# A minibinder for 3-isopropylmalate dehydratase

The target is 3-isopropylmalate dehydratase from Burkholderiales.

Target sequence: MLGNDIPHDGVVMPYDLITTKVRDPELLVPHLFEAIDSTLLERLKPGDFIVAGRNFLCGKAHNQGLIAMKALQLRIICESMPFRSFRGAIGLAVPSLVGCVGITDFLSSGDDIEADFESGRIVKLATGESKDFPPISPEIKTIVAQGGMRGMLTRWLEDHPERRIPA

Starting binder sequence: MKLFEKFLKENAKEFMGMYFNVFGVKLDEELFIKSAVRHFEEFMKDNGIKEDKDVPIEDIADILLEAMQEQ

Predicted starting complex, target first:
Amino acid sequence: MLGNDIPHDGVVMPYDLITTKVRDPELLVPHLFEAIDSTLLERLKPGDFIVAGRNFLCGKAHNQGLIAMKALQLRIICESMPFRSFRGAIGLAVPSLVGCVGITDFLSSGDDIEADFESGRIVKLATGESKDFPPISPEIKTIVAQGGMRGMLTRWLEDHPERRIPA
Amino acid sequence: MKLFEKFLKENAKEFMGMYFNVFGVKLDEELFIKSAVRHFEEFMKDNGIKEDKDVPIEDIADILLEAMQEQ
């Protein structure tokens, strides 16, 4: 579980990878969250939730951290995220539930949870306790399920071979 | 490079429309095209690709998205 005001540059992803514009997930993943907790990556499992407070991914709206999170099949739950960073997350199909005020008081690091982004219900599996937060919009859910904006663009390109760059 | 720029000019409004429908953000067409062309040329150079047609679809999608996100 992460706190408030976690910026992308230098915290979620090292500056060197950002300034050299690295986009290869294999190069990015080993450094995800390295400045926060160098052991965190080892403990993450596919489908885990990155839980954060207000202004998650604040600062410059770079995507390297999101590329790594997508590759690890991570999902985001936070109190808030800047709009440019939210566009990046949805664009790369990282499922993100925002507006979860009080989530950092409800959950503790390492909690096993069940989260239904459609309903906004989050359940602590050990106790059965649950809280309801604002759900993901149906439009955003559909876009994420289709691979995000990236997936929509890829599919458009596949469906329009006559409009591709000619030989 | 000329082929990709022509492709963009013919289809930019559709890509911008897709972005607007998702996020409600109206992209500037000139900036979008300029940024996408720059990223495309950088990608070709960095990967040793000599002809526009040889750039994989997945990389074109990434290039378009990166250009959109700069605004």

However plausible, the structures and binding effects described here are computed predictions, not measurements.

## The target's tail and its arginines

If the binder takes on D to E at position 52 and K to G at position 53, its engagement is predicted to improve. These loop residues originally rest against target I165 and A167, whereas their replacements only graze the tail. Binder L65 gains target L92, but the contacts offer no clear explanation. This variant becomes the incumbent, the best design so far and the basis for further mutations.

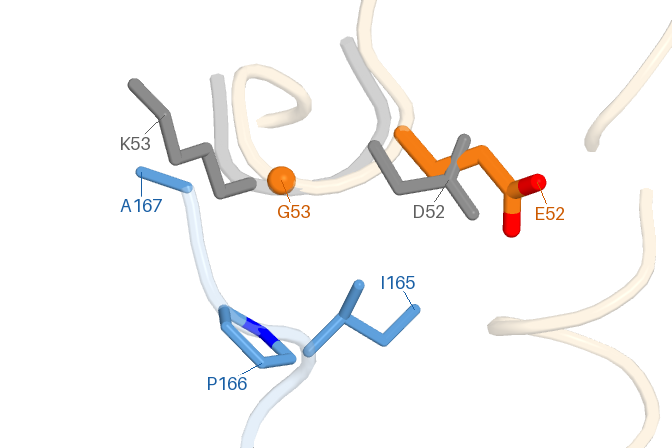
D to E at position 52 and K to G at position 53 are shown near target I165, P166 and A167, with old side chains gray, new ones orange and target residues blue. Here and below, any dashes link polar atoms that lie close in one sampled model; a bond that most other predictions lack is treated as absent in the text.

The variant with E to R at position 14 and F to D at position 23 loses predicted strength against the incumbent. Binder E14's salt bridge with target R163 gives way to neighboring positive charges. Binder D23 pairs with target R87 but gives up the ring's packing against R87 and I90. Either change could be costly.

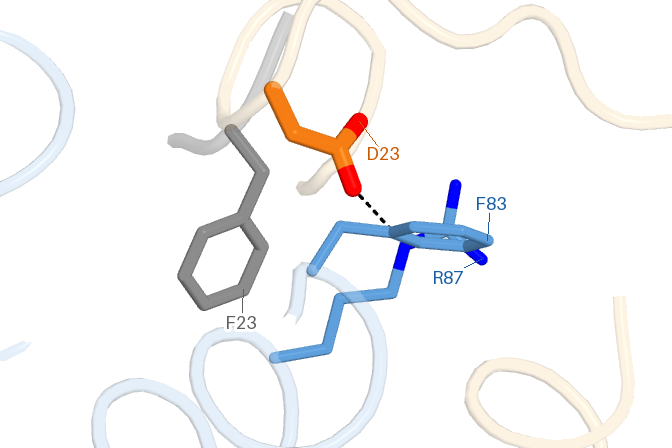
F to D at position 23 is shown near target F83 and R87, with the old binder overlaid on the new pose.

With D to E at position 62 and L to T at position 64, the binder is expected to hold more loosely. Position 62 keeps its salt bridge to target R150, and position 64 still meets target L153. Polar threonine may suit that leucine poorly, and binder E14 also loses its bonds to target W156 and R163.

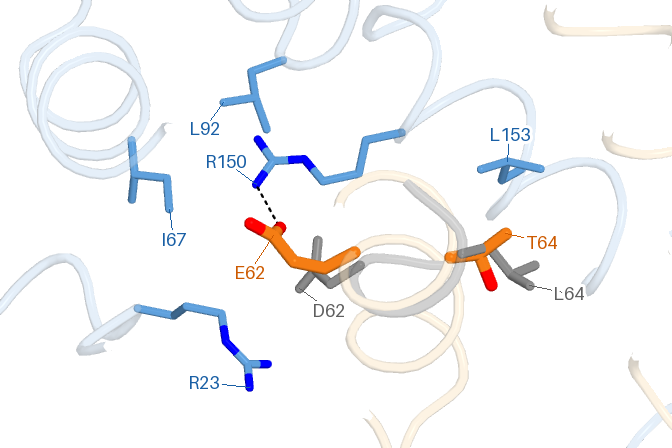
D to E at position 62 and L to T at position 64 appear near target R150 and L153.

## The patch around target R23

If the binder adopts M to S at position 1 and F to T at position 43, enhanced engagement is predicted. Position 1 has no stable target contact in either form. In the second helix, binder T43 donates or accepts hydrogen bonds as phenylalanine cannot, and forms one with target R23. Nearby, binder H39 and E42 gain contacts with target K21, and binder D46 with target T20, suggesting that the helix settles closer. Both mutations enter the incumbent.

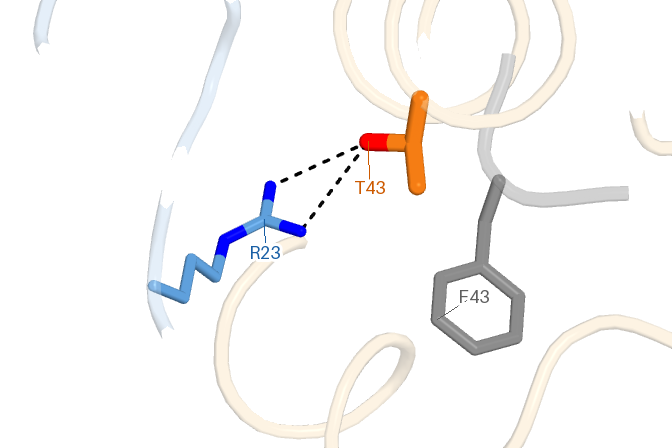
F to T at position 43 appears beside target R23.

## Around target R87, M149 and R150

The variant with Y to M at position 19 and L to V at position 65 makes a weaker modelled interaction. Binder M19 finds hydrophobic partners in target I143, M149 and M152, but lacks tyrosine's hydrogen bond to target R87. The shorter binder V65 exchanges target L92 for G88.

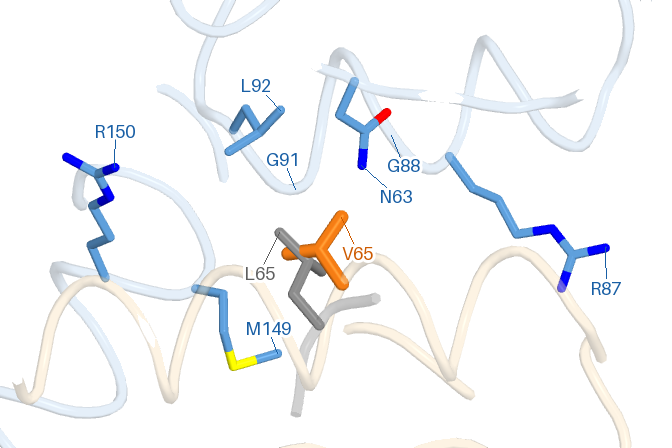
L to V at position 65 is shown among target G88, G91, L92 and M149.

With Y to R at position 19 and D to E at position 62, predicted binding is far looser. Binder R19 keeps none of tyrosine's hold on target R87 and M149, perhaps because the arginines repel. Binder E62 retains the salt bridge to target R150 but no longer lies snugly against it.

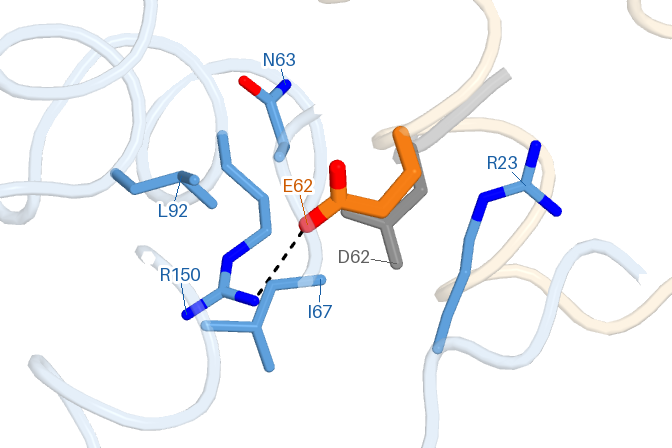
D to E at position 62 appears near target R23 and R150.

If the binder takes on E to D at position 52 and E to M at position 58, its engagement is expected to be greatly impaired. Position 52 loses its light touch on target I165, while position 58 still only brushes target R150. The cost may be indirect: binder F40 leaves target I165, and binder D59 loses a salt bridge to target R23.

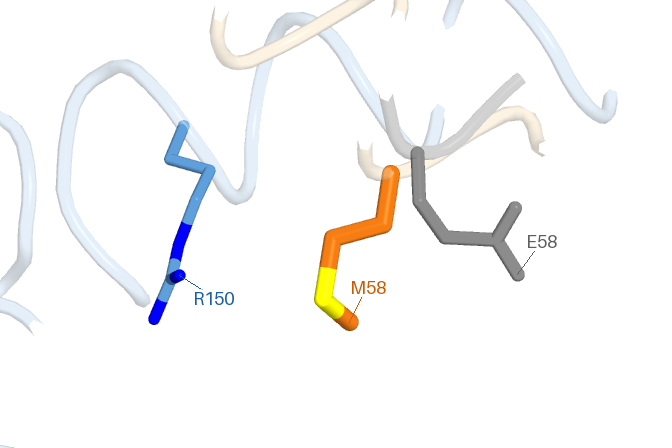
E to M at position 58 is shown beside target R150.

## The face around target W156

The variant with F to Y at position 15 and E to F at position 70 loses a great deal of predicted strength. Binder Y15 still meets target L153 and W156, and position 70 keeps its backbone hydrogen bond to target R84. Although binder D59 separates from target R23, the contacts explain little. Burying a hydroxyl among hydrophobic groups is one possible penalty.

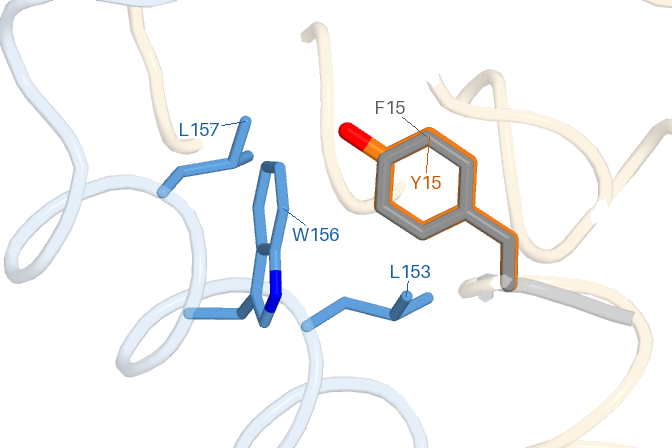
F to Y at position 15 appears with target L153, W156 and L157.

With F to D at position 15 and E to D at position 66, the binder is predicted to bind far more loosely. Binder D15 abandons target L153 and pairs with target R163, while binder E14 loses target W156. Position 66 keeps its salt bridge to target R23. A new ion pair seems a poor substitute for the aromatic ring, though the mutations are not separated here.

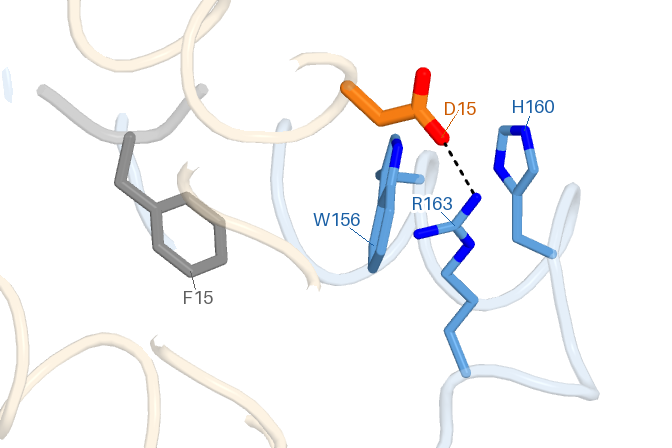
F to D at position 15 is shown near target W156, H160 and R163, with the old binder overlaid on the new pose.

## The flanks, from target T20 to the tail

If the binder acquires E to D at position 42 and G to M at position 53, its modelled engagement is impaired. The shorter binder D42 keeps the salt bridge to target K21 but loses the accompanying packing, and binder D46 leaves target T20. Binder M53 sits against target A167, which glycine only skims, apparently without compensating.

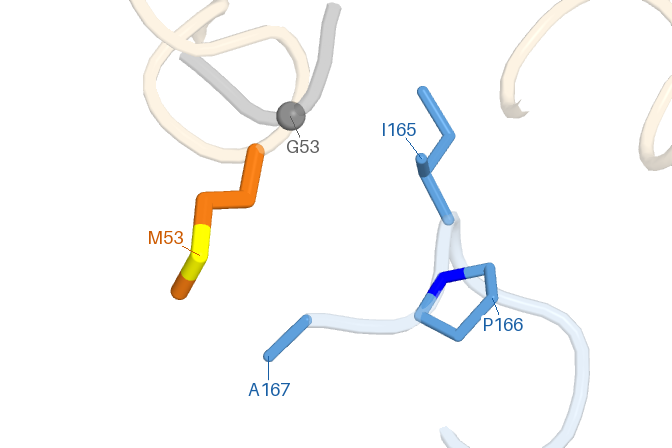
G to M at position 53 appears beside target I165, P166 and A167.

The variant with F to L at position 7 and D to E at position 46 loses computed strength against the incumbent. Binder L7 keeps target R163 but not W156, removing a contact between aromatic rings that may matter. Binder E46 reaches target K21 as well as T20.

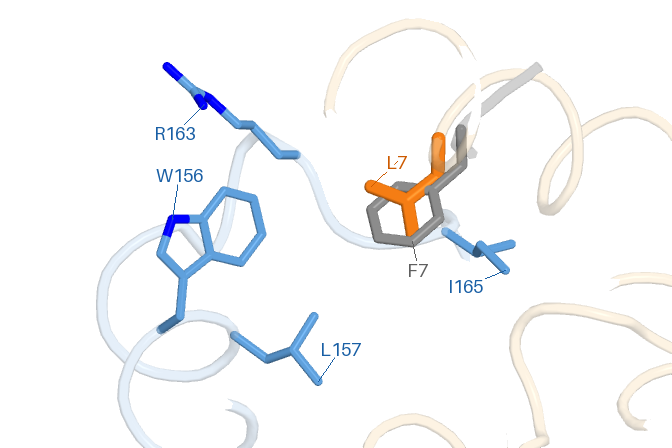
F to L at position 7 is shown near target W156 and R163.

With D to E at position 46 and Q to M at position 71, looser binding is expected. Binder E46 again spans target T20 and K21, while position 71 stays at the fringe of target R84 and R87. Both variants with this glutamate fall short, hinting that its extra reach is unhelpful, though each carries another mutation.

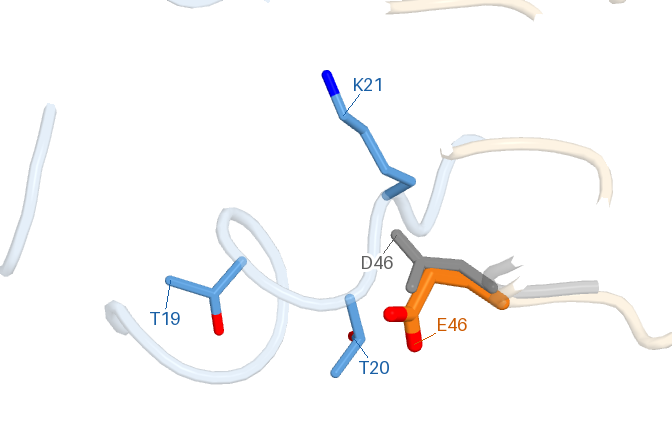
D to E at position 46 appears with target T19, T20 and K21.

If the binder takes on D to R at position 62 and I to L at position 63, its engagement is predicted to suffer. The charge reversal removes the salt bridge to target R150 and sets a positive group beside target R23, which position 63 ceases to graze. Repulsion may also explain why the binder's second helix loses contacts with target T20, K21 and R23.

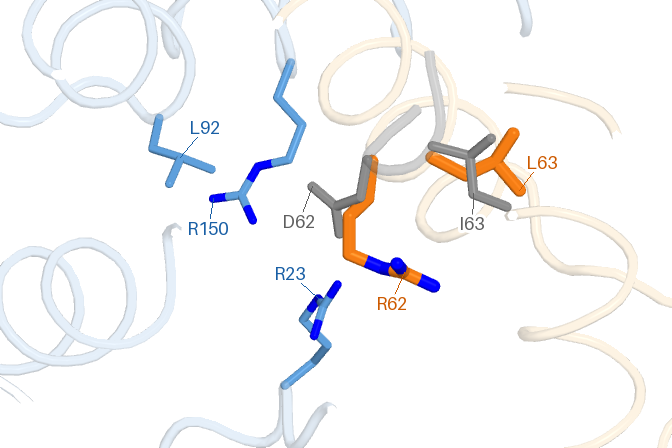
D to R at position 62 and I to L at position 63 are shown near target R23 and R150.

The variant with I to L at position 57 and E to D at position 66 roughly keeps the incumbent's predicted strength. Binder L57 retains target L157 and R164 and adds E158, while binder D66 preserves the salt bridge to target R23. New packing may offset the hydrogen bonds lost by binder H39 and T43. The incumbent stays.

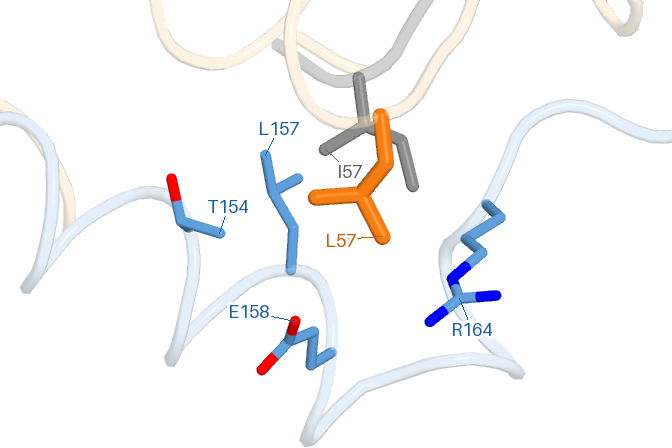
I to L at position 57 appears among target L157, E158 and R164.

With L to W at position 3 and Q to E at position 71, modelled binding is much looser. Binder W3 spreads beyond target I165 to R164 and P166, but binder F4 and F40 both lose target I165, as though crowded out by the large ring. Position 71 gives up its faint contact with target R84 and R87.

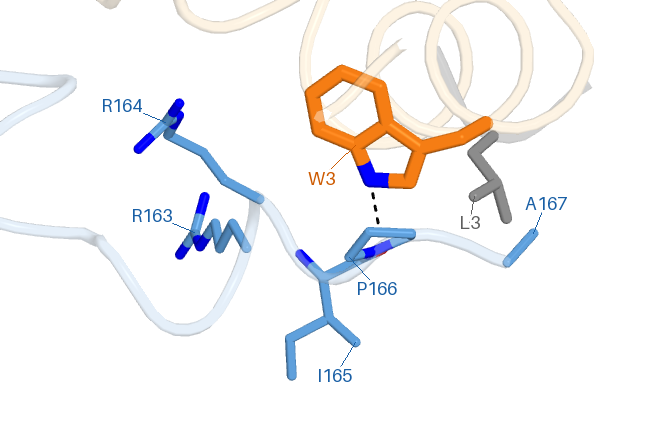
L to W at position 3 is shown along target R164, I165 and P166.

If the binder adopts L to I at position 3 and E to I at position 66, impaired engagement is expected. Binder I3 keeps target I165 and adds P166. Uncharged binder I66 only brushes target A61 and N63, and the lost salt bridge to target R23 is a plausible cost.

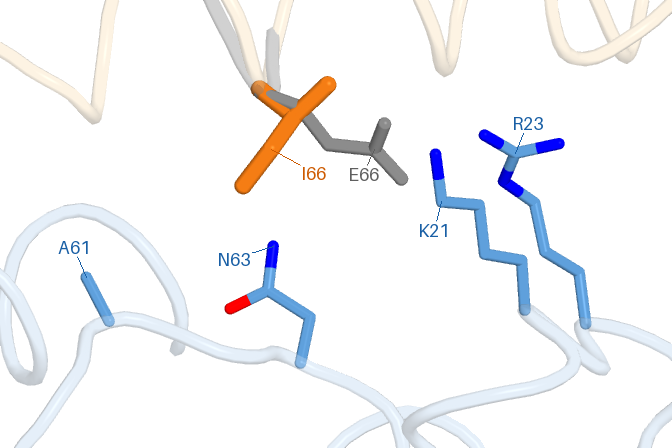
E to I at position 66 appears near target R23, A61 and N63.

The variant with M to R at position 44 and D to N at position 46 gains predicted strength. Position 44 has no lasting target contact before or after. Where binder D46 simply rests against target T20, N46 forms a hydrogen bond to its backbone. An amide can donate such a bond, unlike a carboxylate, which may explain the gain, although binder R44 could contribute. Both mutations join the incumbent.

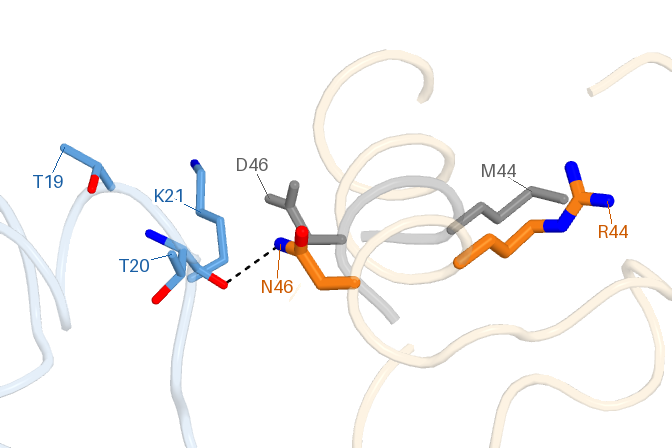
M to R at position 44 and D to N at position 46 are shown with target T19, T20 and K21.

## The surface beside target R87

With F to V at position 23 and E to A at position 66, the binder is predicted to hold far more loosely. Binder V23 loses target I90 and scarcely reaches R87, while binder A66 cannot pair with target R23. Binder Y19 and T43 also lose their hydrogen bonds to these arginines, suggesting that the contacts around each support one another.

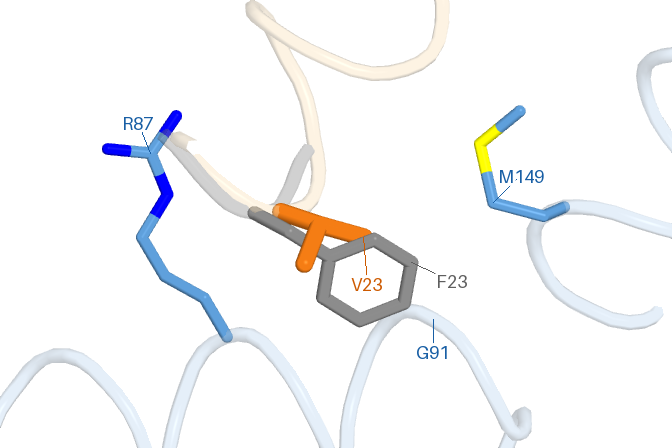
F to V at position 23 appears near target R87, G91 and M149, with the old binder overlaid on the new pose.

If the binder takes on Y to Q at position 19 and E to G at position 58, its computed engagement is severely impaired. Binder G58 gains a backbone hydrogen bond to target R150, previously only brushed. Binder Q19 keeps target M149 but, like methionine and arginine at this position, loses target R87. Polarity alone does not seem to replace tyrosine's rigid reach.

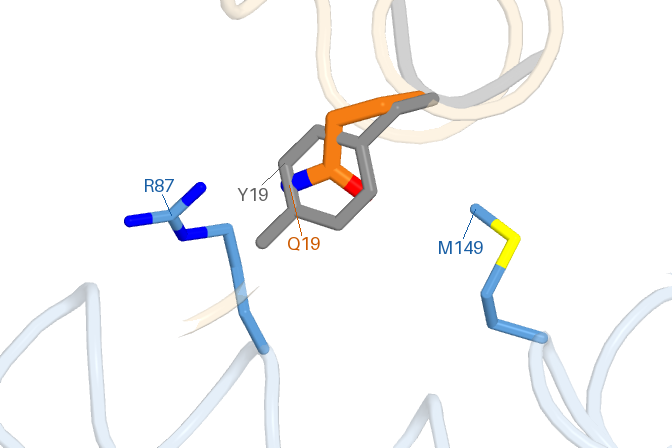
Y to Q at position 19 is shown with target R87 and M149.

## The whole interface

The best design carries S1, T43, R44, N46, E52 and G53, and is predicted to bind far better than the starting binder.

Final sequence: SKLFEKFLKENAKEFMGMYFNVFGVKLDEELFIKSAVRHFEETRKNNGIKEEGDVPIEDIADILLEAMQEQ

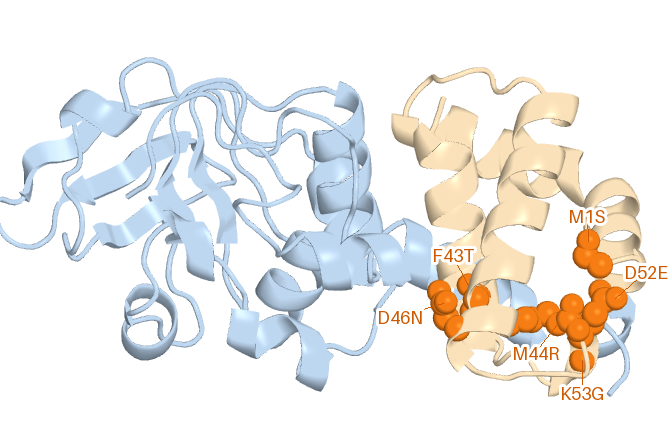
The final complex is shown with the target pale blue, the binder pale orange and side chains that differ from the start as orange spheres.

Because the mutations come in pairs, preferences at single positions remain inferences. The predictions favor an aromatic first helix, with binder F7 and F15 against target W156, binder Y19 hydrogen-bonded to target R87, and binder F23 against target R87 and I90. They also favor hydrophobic side chains on the third helix: isoleucine or leucine at position 57 for target L157, and leucines at 64 and 65 for target L153, L92 and M149.

Around this core, the favored binder has acidic residues at 14, 42, 59, 62 and 66 facing target R163, K21, R23 and R150. Small neutral polar residues at 43 and 46 supply hydrogen bonds to target R23 and the T20 backbone, and the binder's loop keeps E52 and G53. The predictions argue against positive charge at binder positions 14, 19 or 62, added polarity at 15 or 64, loss of the ring at 19 or 23, loss of the acid at 66, and a bulky ring at 3.